A binder for this site on a Desulfuromonadia toxin must meet several kinds of chemistry at once: aromatic and aliphatic side chains, a loop offering polar groups and backbone, and a charged helix. The problem is to cover the nonpolar surface without stranding the polar groups beside it.

Target sequence (possibly a single domain of the toxin): MQEFHYFPTPNFAARLSKIEKHDPPGHARILGVIDRLLKNPGDADGWMHGAFQGRLKKYVGRRDYRLIYHWCELCRKEGKKFEDKCGFCQQVQDNSVVFFEIYHKNEANRI

Starting nanobody: EVQLVESGGGVVQPGGSLRLSCVASRIGYILEPIAWYRQTPGNQRDWLATIFYNGVTSYADSVKGRFTVSRDNAKNTVYLQMNSLRPEDTALYYCRDLEYEYWGQGTLVTVSS

Here is the predicted structure of the unmutated complex.
């Protein structure tokens, strides 16, 4: 098994729970994308700018949602670039993926 | 605007090797990170591999062990070394810049028996 460990931030967990309530099909697609990223975190669709600059982005479905994440091996080779944004660094191994945010395409201007 | 240029495609026999290259159209543009994809007619582009400037790589299961992505920072070039090629590897191969989501035009690889 080559699966990475799953580490949602409190913000990510809260956003995912809200989506489960208000868009169950979207929630199911998000879970599917999370599973794929836990197997292959390098299969990103982009690199974030702005407040999440330097973290990875993955589209969900026909680009309805975006996930913002990073994997710990990459972060550490960048000098623990997100240590102060993450809070998990002392608790997790290199083969871990931290999920920071979910946003809908209509929220892109807020990110 | 920056465009990516793939090269190195061609016709090879099964079991053969090819090395693809990816460069930017603008001198001085730093490739970081770069992903390789391939596409067959009627299908979506399949992700193959990603390389970051710091040397971290990731591979799709379908090509792991046969394909190697690498970079030469002095030449600002990313490579895809393809070994043990099979007819099902026949496709149009693209490199993609994840920073600004730029795509290349693709380079055709044909593996014929």
């Amino acid at each position: 098994m080559q699966e990475f460990h799953y580490f949602p931030t409190p913000n990510f967990a809260a956003r995912l729970s809200k989506i489960e309530k208000h868009d169950p099909p979207g929630h199911a697609r998000i879970l599917g994308v999370i599973d794929r990223l836990l197997k292959n975190p390098g299969d990103a669709d982009g690199w974030m700018h702005g407040a999440f600059q330097g973290r990875l982005k993955k589209y969900v479905g026909r680009r309805d949602y975006r996930l913002i994440y990073h994997w710990c091996e990459l972060c550490r080779k960048e000098g623990k670039k997100f240590e102060d944004k993450c809070g998990f660094c002392q608790q997790v191994q290199d083969n871990s993926v931290v999920f920071f945010e979910i946003y809908h395409k209509n929220e892109a201007n807020r990110i | 605007e920056v465009q990516l240029v793939e090269s190195g495609g061609g016709v090879v026999q099964p079991g053969g090797s090819l090395r693809l290259s990816c460069v930017a159209s603008r001198i001085g543009y730093i490739l970081e990170p770069i992903a390789w994809y391939r596409q067959t007619p009627g299908n979506q582009r399949d992700w193959l591999a990603t390389i970051f400037y710091n040397g971290v790589t990731s591979y799709a299961d379908s090509v792991k062990g046969r394909f190697t992505v690498s970079r030469d920072n002095a030449k600002n070039t990313v490579y895809l070394q393809m070994n043990s090629l099979r007819p099902e590897d026949t496709a149009l191969y693209y490199c993609r810049d994840l920073e600004y989501e730029y795509w290349g035009q693709g380079t055709l690889v044909t593996v014929s028996s």

All structures here are predictions, and every verdict on binding is inferred from them, not measured. Numbering runs sequentially along each chain, without an antibody numbering scheme. Each round modifies the best design so far, called the template, and is compared with it.

## Round 1: position 58

What does p.Ser58Leu, in the binder's CDR2, do to the complex?

Result: Computed binding goes down sharply. Ser58 only grazes target Gly42 and Trp71, and with leucine the model cannot place the binder reliably. A larger, nonpolar side chain may be a poor match for the target's loop backbone. The starting design remains the template.

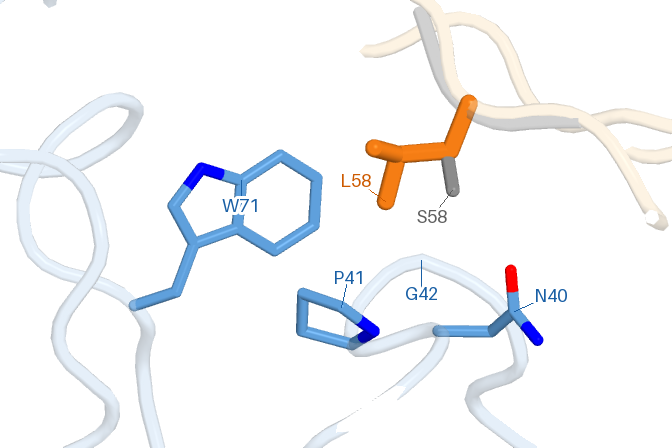
p.Ser58Leu overlaid on the template's pose near target Asn40, Gly42 and Trp71, with the old side chain gray, the new one orange and target residues blue. Here and below, any dashes link polar atoms that lie close in one sampled model; the description keeps to bonds found in a majority of the models.

## Round 2: positions 52 and 98

How does p.Phe52Tyr/p.Leu98Lys, spanning CDR2 and CDR3, compare?

Result: It scores far below the template and is dropped. Phe52 lies against target Trp47, Leu56, Trp71 and Leu74, while Leu98 makes a backbone-to-backbone hydrogen bond with target Trp47. The variant has no dependable pose. Either the added hydroxyl or the new charge could be responsible.

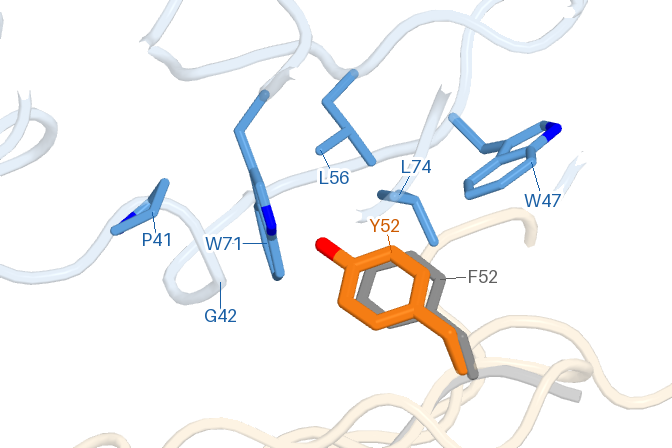
p.Phe52Tyr overlaid on the template's pose among target Trp47, Leu56, Trp71 and Leu74.

## Round 3: position 56

What follows from p.Val56Glu in CDR2?

Result: The substitution is predicted to destabilize the complex severely, leaving its geometry uncertain, and is discarded. Val56 rests on target Trp71, Leu74 and Lys77. The lysine might seem to invite an acid, but setting a carboxylate against the tryptophan and leucine probably costs more than any pairing could repay.

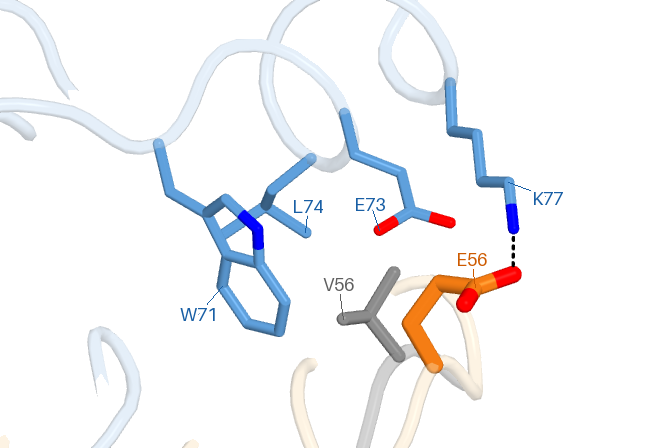
p.Val56Glu beside target Trp71, Glu73, Leu74 and Lys77.

## Round 4: positions 58 and 59

How does the CDR2 pair p.Ser58Leu/p.Tyr59Ala fare?

Result: By the model, it is much less likely to bind, so the template stands. Binder Ser58 and Tyr59 lightly brush the target, the latter at Asn40, and the variant finds no credible placement. Leu58 is already damaging alone, so this says little about Ala59.

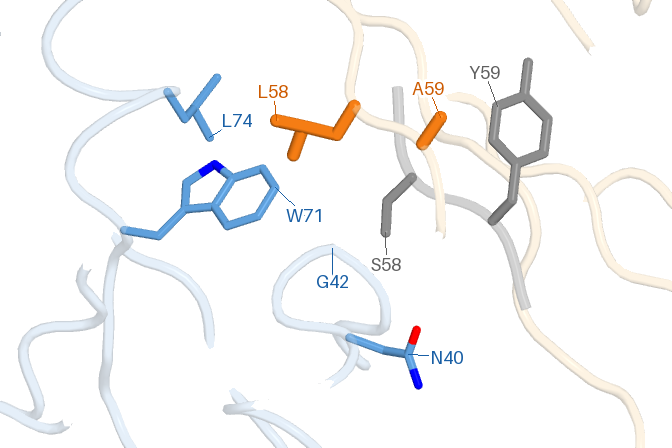
p.Ser58Leu/p.Tyr59Ala with target Asn40, Gly42, Trp71 and Leu74.

## Round 5: position 98

What is the effect of p.Leu98Val in CDR3?

Result: It is computed to be strongly unfavorable and is not kept. Valine has the backbone groups needed for Leu98's hydrogen bond to target Trp47, yet no reliable pose emerges. That contact does not explain the loss; a shorter side chain that branches next to the backbone may alter the local fit.

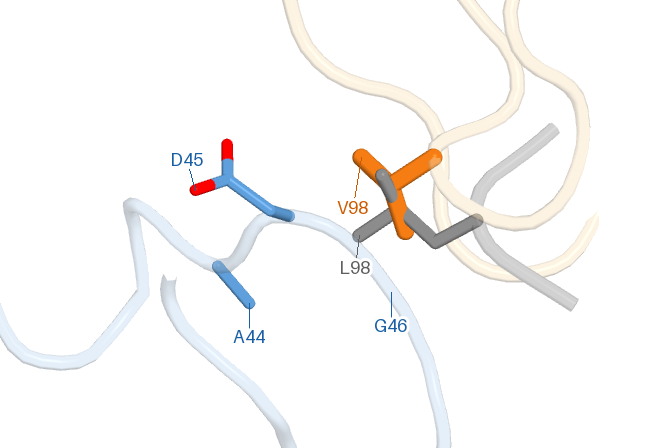
p.Leu98Val near target Ala44, Asp45 and Gly46.

## Round 6: positions 98 and 100

Where does the CDR3 pair p.Leu98Arg/p.Tyr100Asp rank?

Result: It scores well below the template, which stays. Leu98 supplies the backbone bond to target Trp47, and Tyr100 leans on target His49. With both replaced by charged residues, the model settles on no clear complex. Their separate effects cannot be read from this pair.

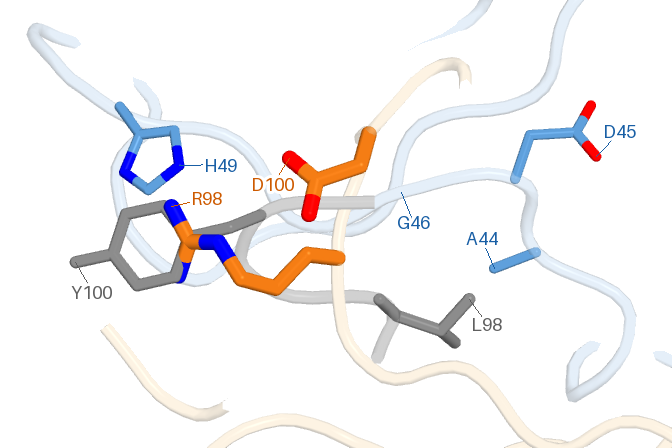
p.Leu98Arg/p.Tyr100Asp overlaid on the template's pose by target Ala44, Asp45, Gly46 and His49.

## Round 7: position 98

What happens with p.Leu98Thr?

Result: Computed binding falls steeply, and Leu98 is retained. With threonine there is no trustworthy pose in which to find the backbone bond to target Trp47. Threonine is shaped like valine but more polar, so their shared outcome suggests that leucine's length or shape matters.

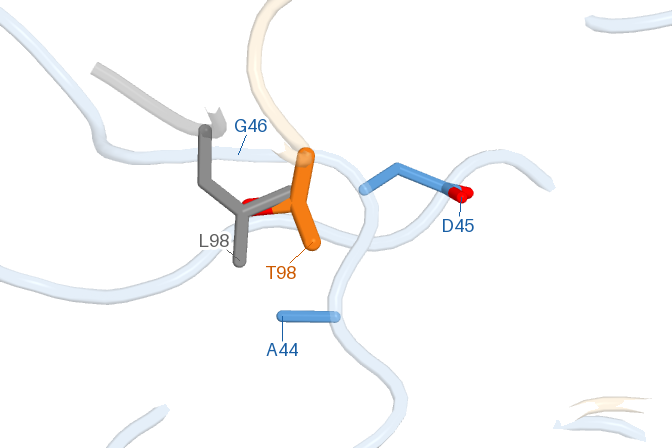
p.Leu98Thr near target Ala44, Asp45 and Gly46.

## Round 8: position 33

How does p.Pro33Ala, in CDR1, affect the complex?

Result: It is predicted to stabilize the complex and becomes the template. Alanine touches target Trp47 just as proline does, but the contacts of CDR3 shift. Binder Leu98 now meets target Ala44, and binder Glu99 gains a hydrogen bond to target His49. Glu99 leaves target Trp47, and binder Arg96 loses its packing against target Asp45. Removing the rigid proline ring may let the neighboring loops settle more comfortably.

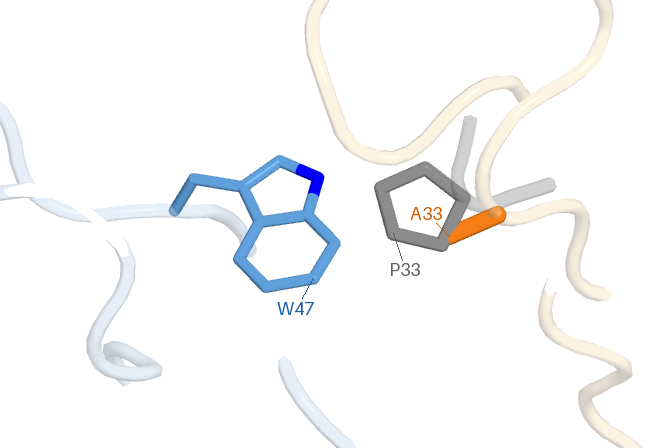
p.Pro33Ala next to target Trp47.

## Round 9: positions 52 and 59

What does the model make of p.Phe52Val/p.Tyr59Phe in CDR2?

Result: The pair is computed to be highly unfavorable, yields no firm pose and is set aside. Valine probably cannot span the patch of target Trp47, Leu56, Trp71 and Leu74 that Phe52 covers. Binder Tyr59, which merely skims target Asn40, seems the less likely cause, but neither substitution is isolated.

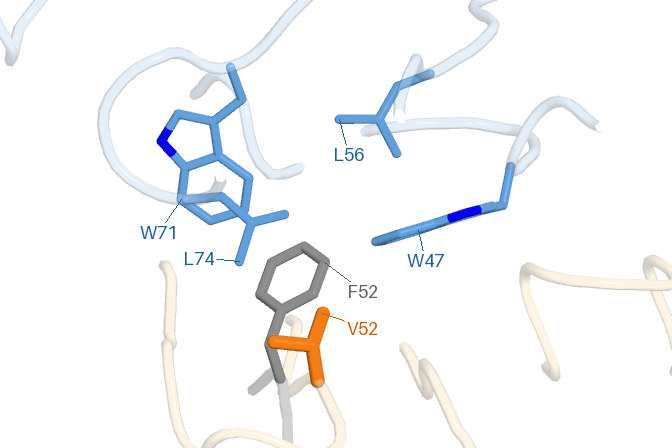
p.Phe52Val facing target Trp47, Leu56, Trp71 and Leu74.

## Round 10: position 98

How does p.Leu98Lys fare by itself?

Result: The variant is far less likely to bind, by the model, and the template is unchanged. Leu98 now sits against target Ala44, whereas the lysine variant cannot be positioned with confidence. A compact nonpolar side chain of leucine's reach appears to suit this spot. Lysine could also account for round 2, leaving Tyr52 unjudged.

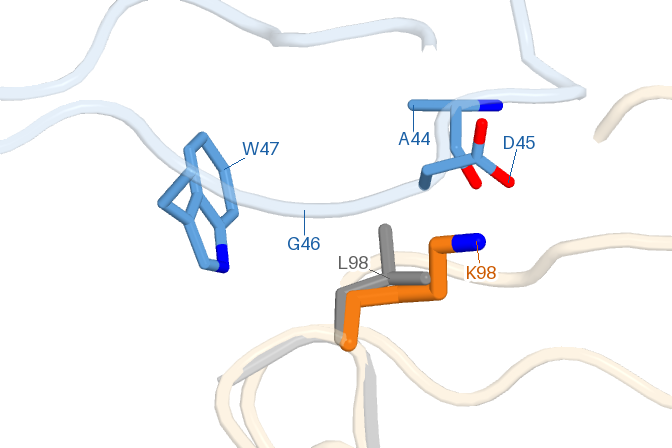
p.Leu98Lys overlaid on the template's pose near target Ala44, Asp45, Gly46 and Trp47.

## Round 11: positions 50 and 59

What comes of p.Thr50Ser/p.Tyr59Ala in CDR2?

Result: A large drop in computed binding rules the pair out, and its pose is unresolved. Thr50 hydrogen-bonds to the backbone of target Gly42, and binder Tyr59 lies at the edge of target Asn40. Serine keeps the hydroxyl but lacks a methyl that may orient it. Losing the tyrosine ring could equally be the cause.

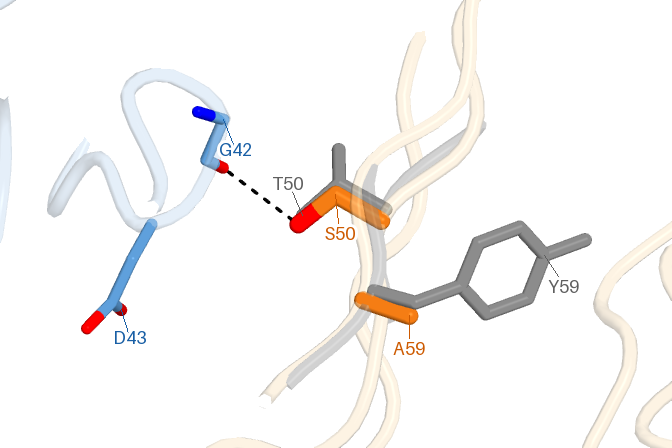
p.Thr50Ser/p.Tyr59Ala with target Gly42 and Asp43.

## Round 12: position 58

What does p.Ser58Asp do?

Result: Computed binding goes up, and Asp58 joins the template. Serine makes only glancing contact with target Asn40, Pro41, Gly42 and Trp71. Aspartate fits against Asn40, Gly42 and Trp71, hydrogen-bonding to Asn40 and to the Gly42 backbone. Binder Tyr59 also gains a backbone hydrogen bond to Asn40. A short carboxylate seems well matched to this loop's hydrogen-bond donors, which leucine's side chain cannot satisfy.

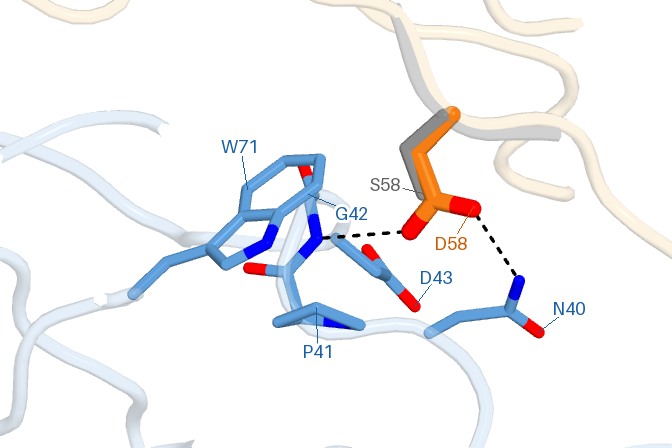
p.Ser58Asp among target Asn40, Pro41, Gly42, Asp43 and Trp71.

## Round 13: positions 53 and 54

How does p.Tyr53Lys/p.Asn54Val, in CDR2, compare?

Result: It scores above the template and replaces it. Neither residue at position 53 has a persistent contact with the target. Asn54 touches target Lys77, while Val54 touches both Lys77 and Glu78, plausibly along their hydrocarbon stems. Lys53 might contribute through solvation or longer-range charge effects, so the gain belongs to the pair.

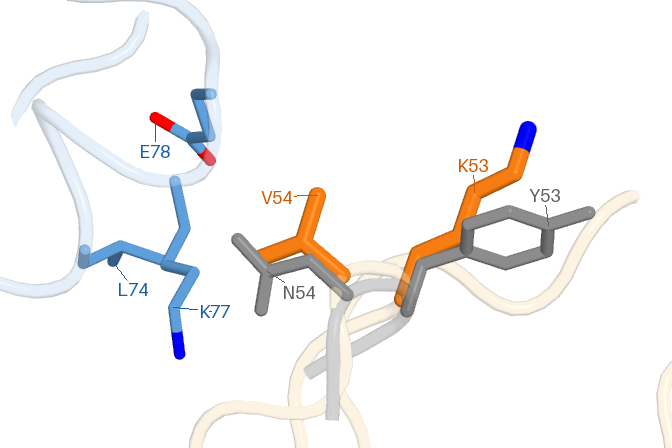
p.Tyr53Lys/p.Asn54Val by target Leu74, Lys77 and Glu78.

## Round 14: position 59

What is the effect of p.Tyr59His in the binder?

Result: Computed binding is essentially unchanged, and the template keeps tyrosine. Both residues hydrogen-bond to target Asn40 through their backbone, which would explain why one ring can stand in for the other. This does not show that the ring can be removed altogether.

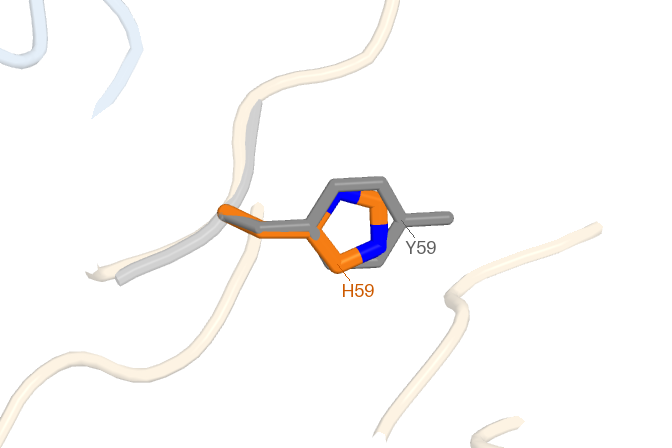
p.Tyr59His in the binder, with no target residue near enough to be drawn.

## Round 15: positions 57 and 58

What follows from p.Thr57Pro/p.Asp58Ile in CDR2?

Result: The pair is predicted to destabilize the complex greatly and is not adopted. Proline loses Thr57's faint contact with target Trp71. Ile58 touches target Phe4, Pro41 and Trp71 but gives up aspartate's hydrogen bonds. Binder Val56 also loses Trp71, and binder Tyr59 its backbone bond to Asn40. The missing polar contacts are a likely cause, though proline may distort the backbone too.

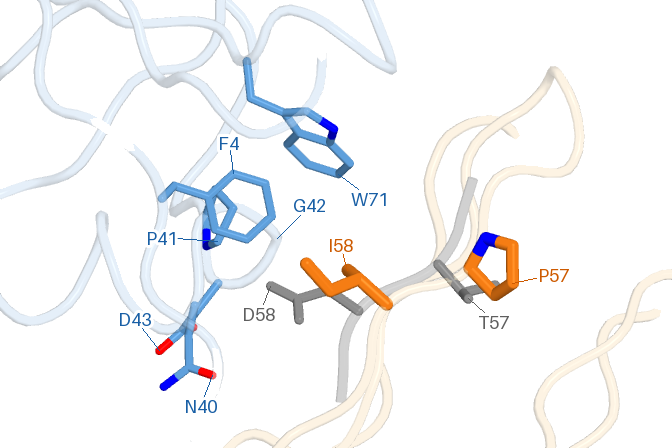
p.Thr57Pro/p.Asp58Ile near target Phe4, Asn40, Pro41, Gly42 and Trp71.

## Round 16: position 58

Where does p.Asp58Phe rank?

Result: It scores far below the template, so aspartate stays. The ring contacts target Phe4, Asn40, Pro41, Gly42 and Trp71, but the hydrogen bonds from position 58 vanish, as does binder Tyr59's backbone bond to Asn40. Together with the leucine and isoleucine variants, this suggests that nonpolar bulk cannot replace polar pairing here.

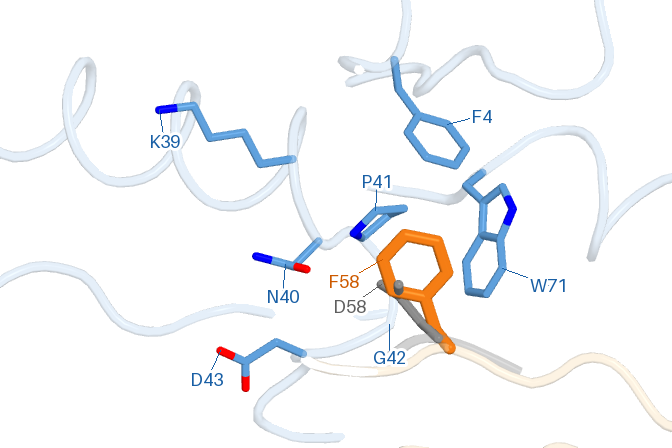
p.Asp58Phe among target Phe4, Asn40, Pro41, Gly42 and Trp71.

## Round 17: position 50

What does p.Thr50Tyr do to the complex?

Result: It is computed to be very unfavorable and is rejected. Thr50 nestles against target Gly42 and hydrogen-bonds to its backbone, while the tyrosine variant has no convincing pose. Tyrosine carries its hydroxyl much farther out, on a ring that probably does not fit. This position may require threonine's particular size and shape.

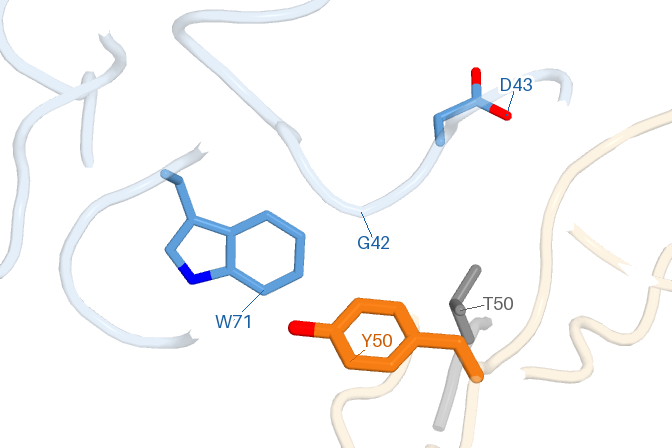
p.Thr50Tyr by target Gly42, Asp43 and Trp71.

## Round 18: position 52

How does p.Phe52His fare?

Result: By the model, binding becomes much less likely, and Phe52 is retained. Histidine still touches target Trp47 and Leu74 and adds a hydrogen bond to target Glu78, but it loses Leu56 and Trp71. Binder Leu98 also parts from target Ala44. The new bond apparently cannot compensate for poorer coverage of the hydrophobic patch.

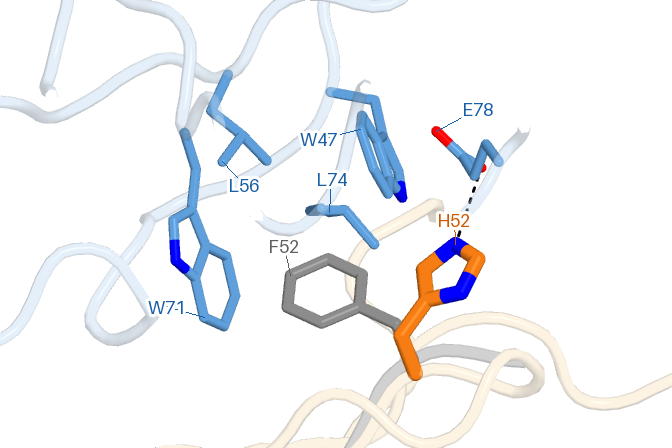
p.Phe52His among target Trp47, Leu56, Trp71, Leu74 and Glu78.

## Round 19: positions 54 and 96

What happens with p.Val54Tyr/p.Arg96Tyr, spanning CDR2 and CDR3?

Result: Computed binding goes down heavily, and the template stands. The binder takes a different pose. Where Val54 meets target Lys77 and Glu78, Tyr54 lies against target Asp35, Arg36 and Lys39, with a backbone hydrogen bond to Asp35. Arg96's hydrogen bond to the target Asp45 backbone is gone, and Tyr96 finds no lasting partner. Either substitution could drive the move.

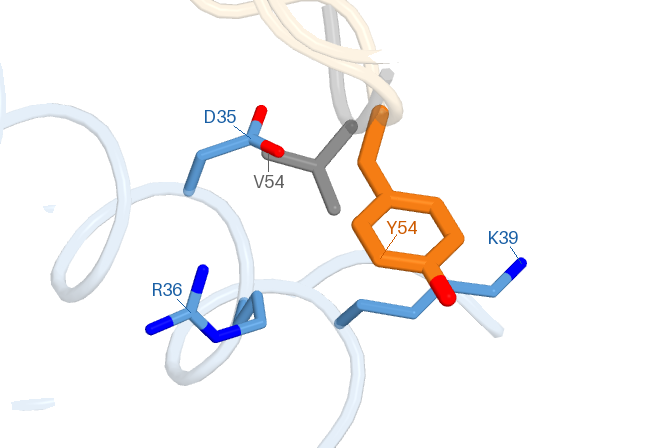
p.Val54Tyr in a superposition of the two binders, with target Asp35, Arg36 and Lys39.

## What this target wants

The best design is the template from round 13, carrying p.Pro33Ala/p.Tyr53Lys/p.Asn54Val/p.Ser58Asp. It scores far above the starting nanobody, and its interface is predicted with confidence.

Final sequence: EVQLVESGGGVVQPGGSLRLSCVASRIGYILEAIAWYRQTPGNQRDWLATIFKVGVTDYADSVKGRFTVSRDNAKNTVYLQMNSLRPEDTALYYCRDLEYEYWGQGTLVTVSS

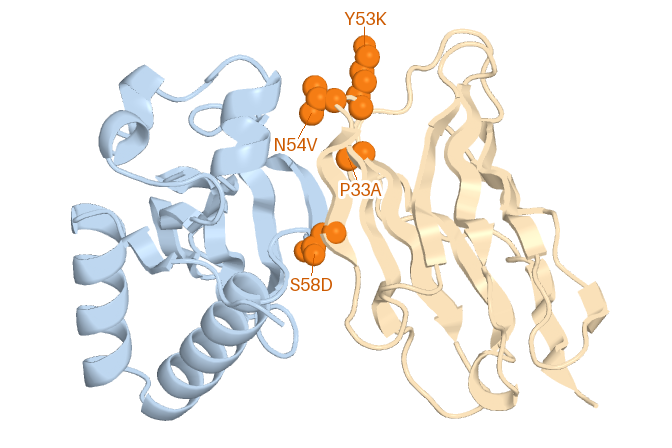
The final complex, with the target pale blue, the binder pale orange and side chains that differ from the start shown as orange spheres.

The predictions favor a hydrophobic center flanked by short polar side chains. Binder Phe52 supplies a nonpolar ring for target Trp47, Leu56, Trp71 and Leu74, and Val56 extends that cover along the target helix. Alanine is preferred to proline at position 33, and Lys53 with Val54 is favored as a pair.

At the target loop around Asn40 and Gly42, the model favors hydrogen bonds from binder Thr50, Asp58 and the backbone of position 59, where tyrosine and histidine serve about equally. In CDR3, it prefers Leu98, against target Ala44, to every replacement tried.

Other binder contacts are never tested individually. Framework Trp47 lies on the same target loop, Arg96 bonds to the target Asp45 backbone, and Glu99 to target His49. Glu101 hydrogen-bonds to target Tyr59 and forms a salt bridge with target Arg63.

The predictions argue against nonpolar bulk at binder position 58, a large ring at 50, a smaller polar ring at 52, an acid at 56, and short β-branched or positively charged side chains at 98.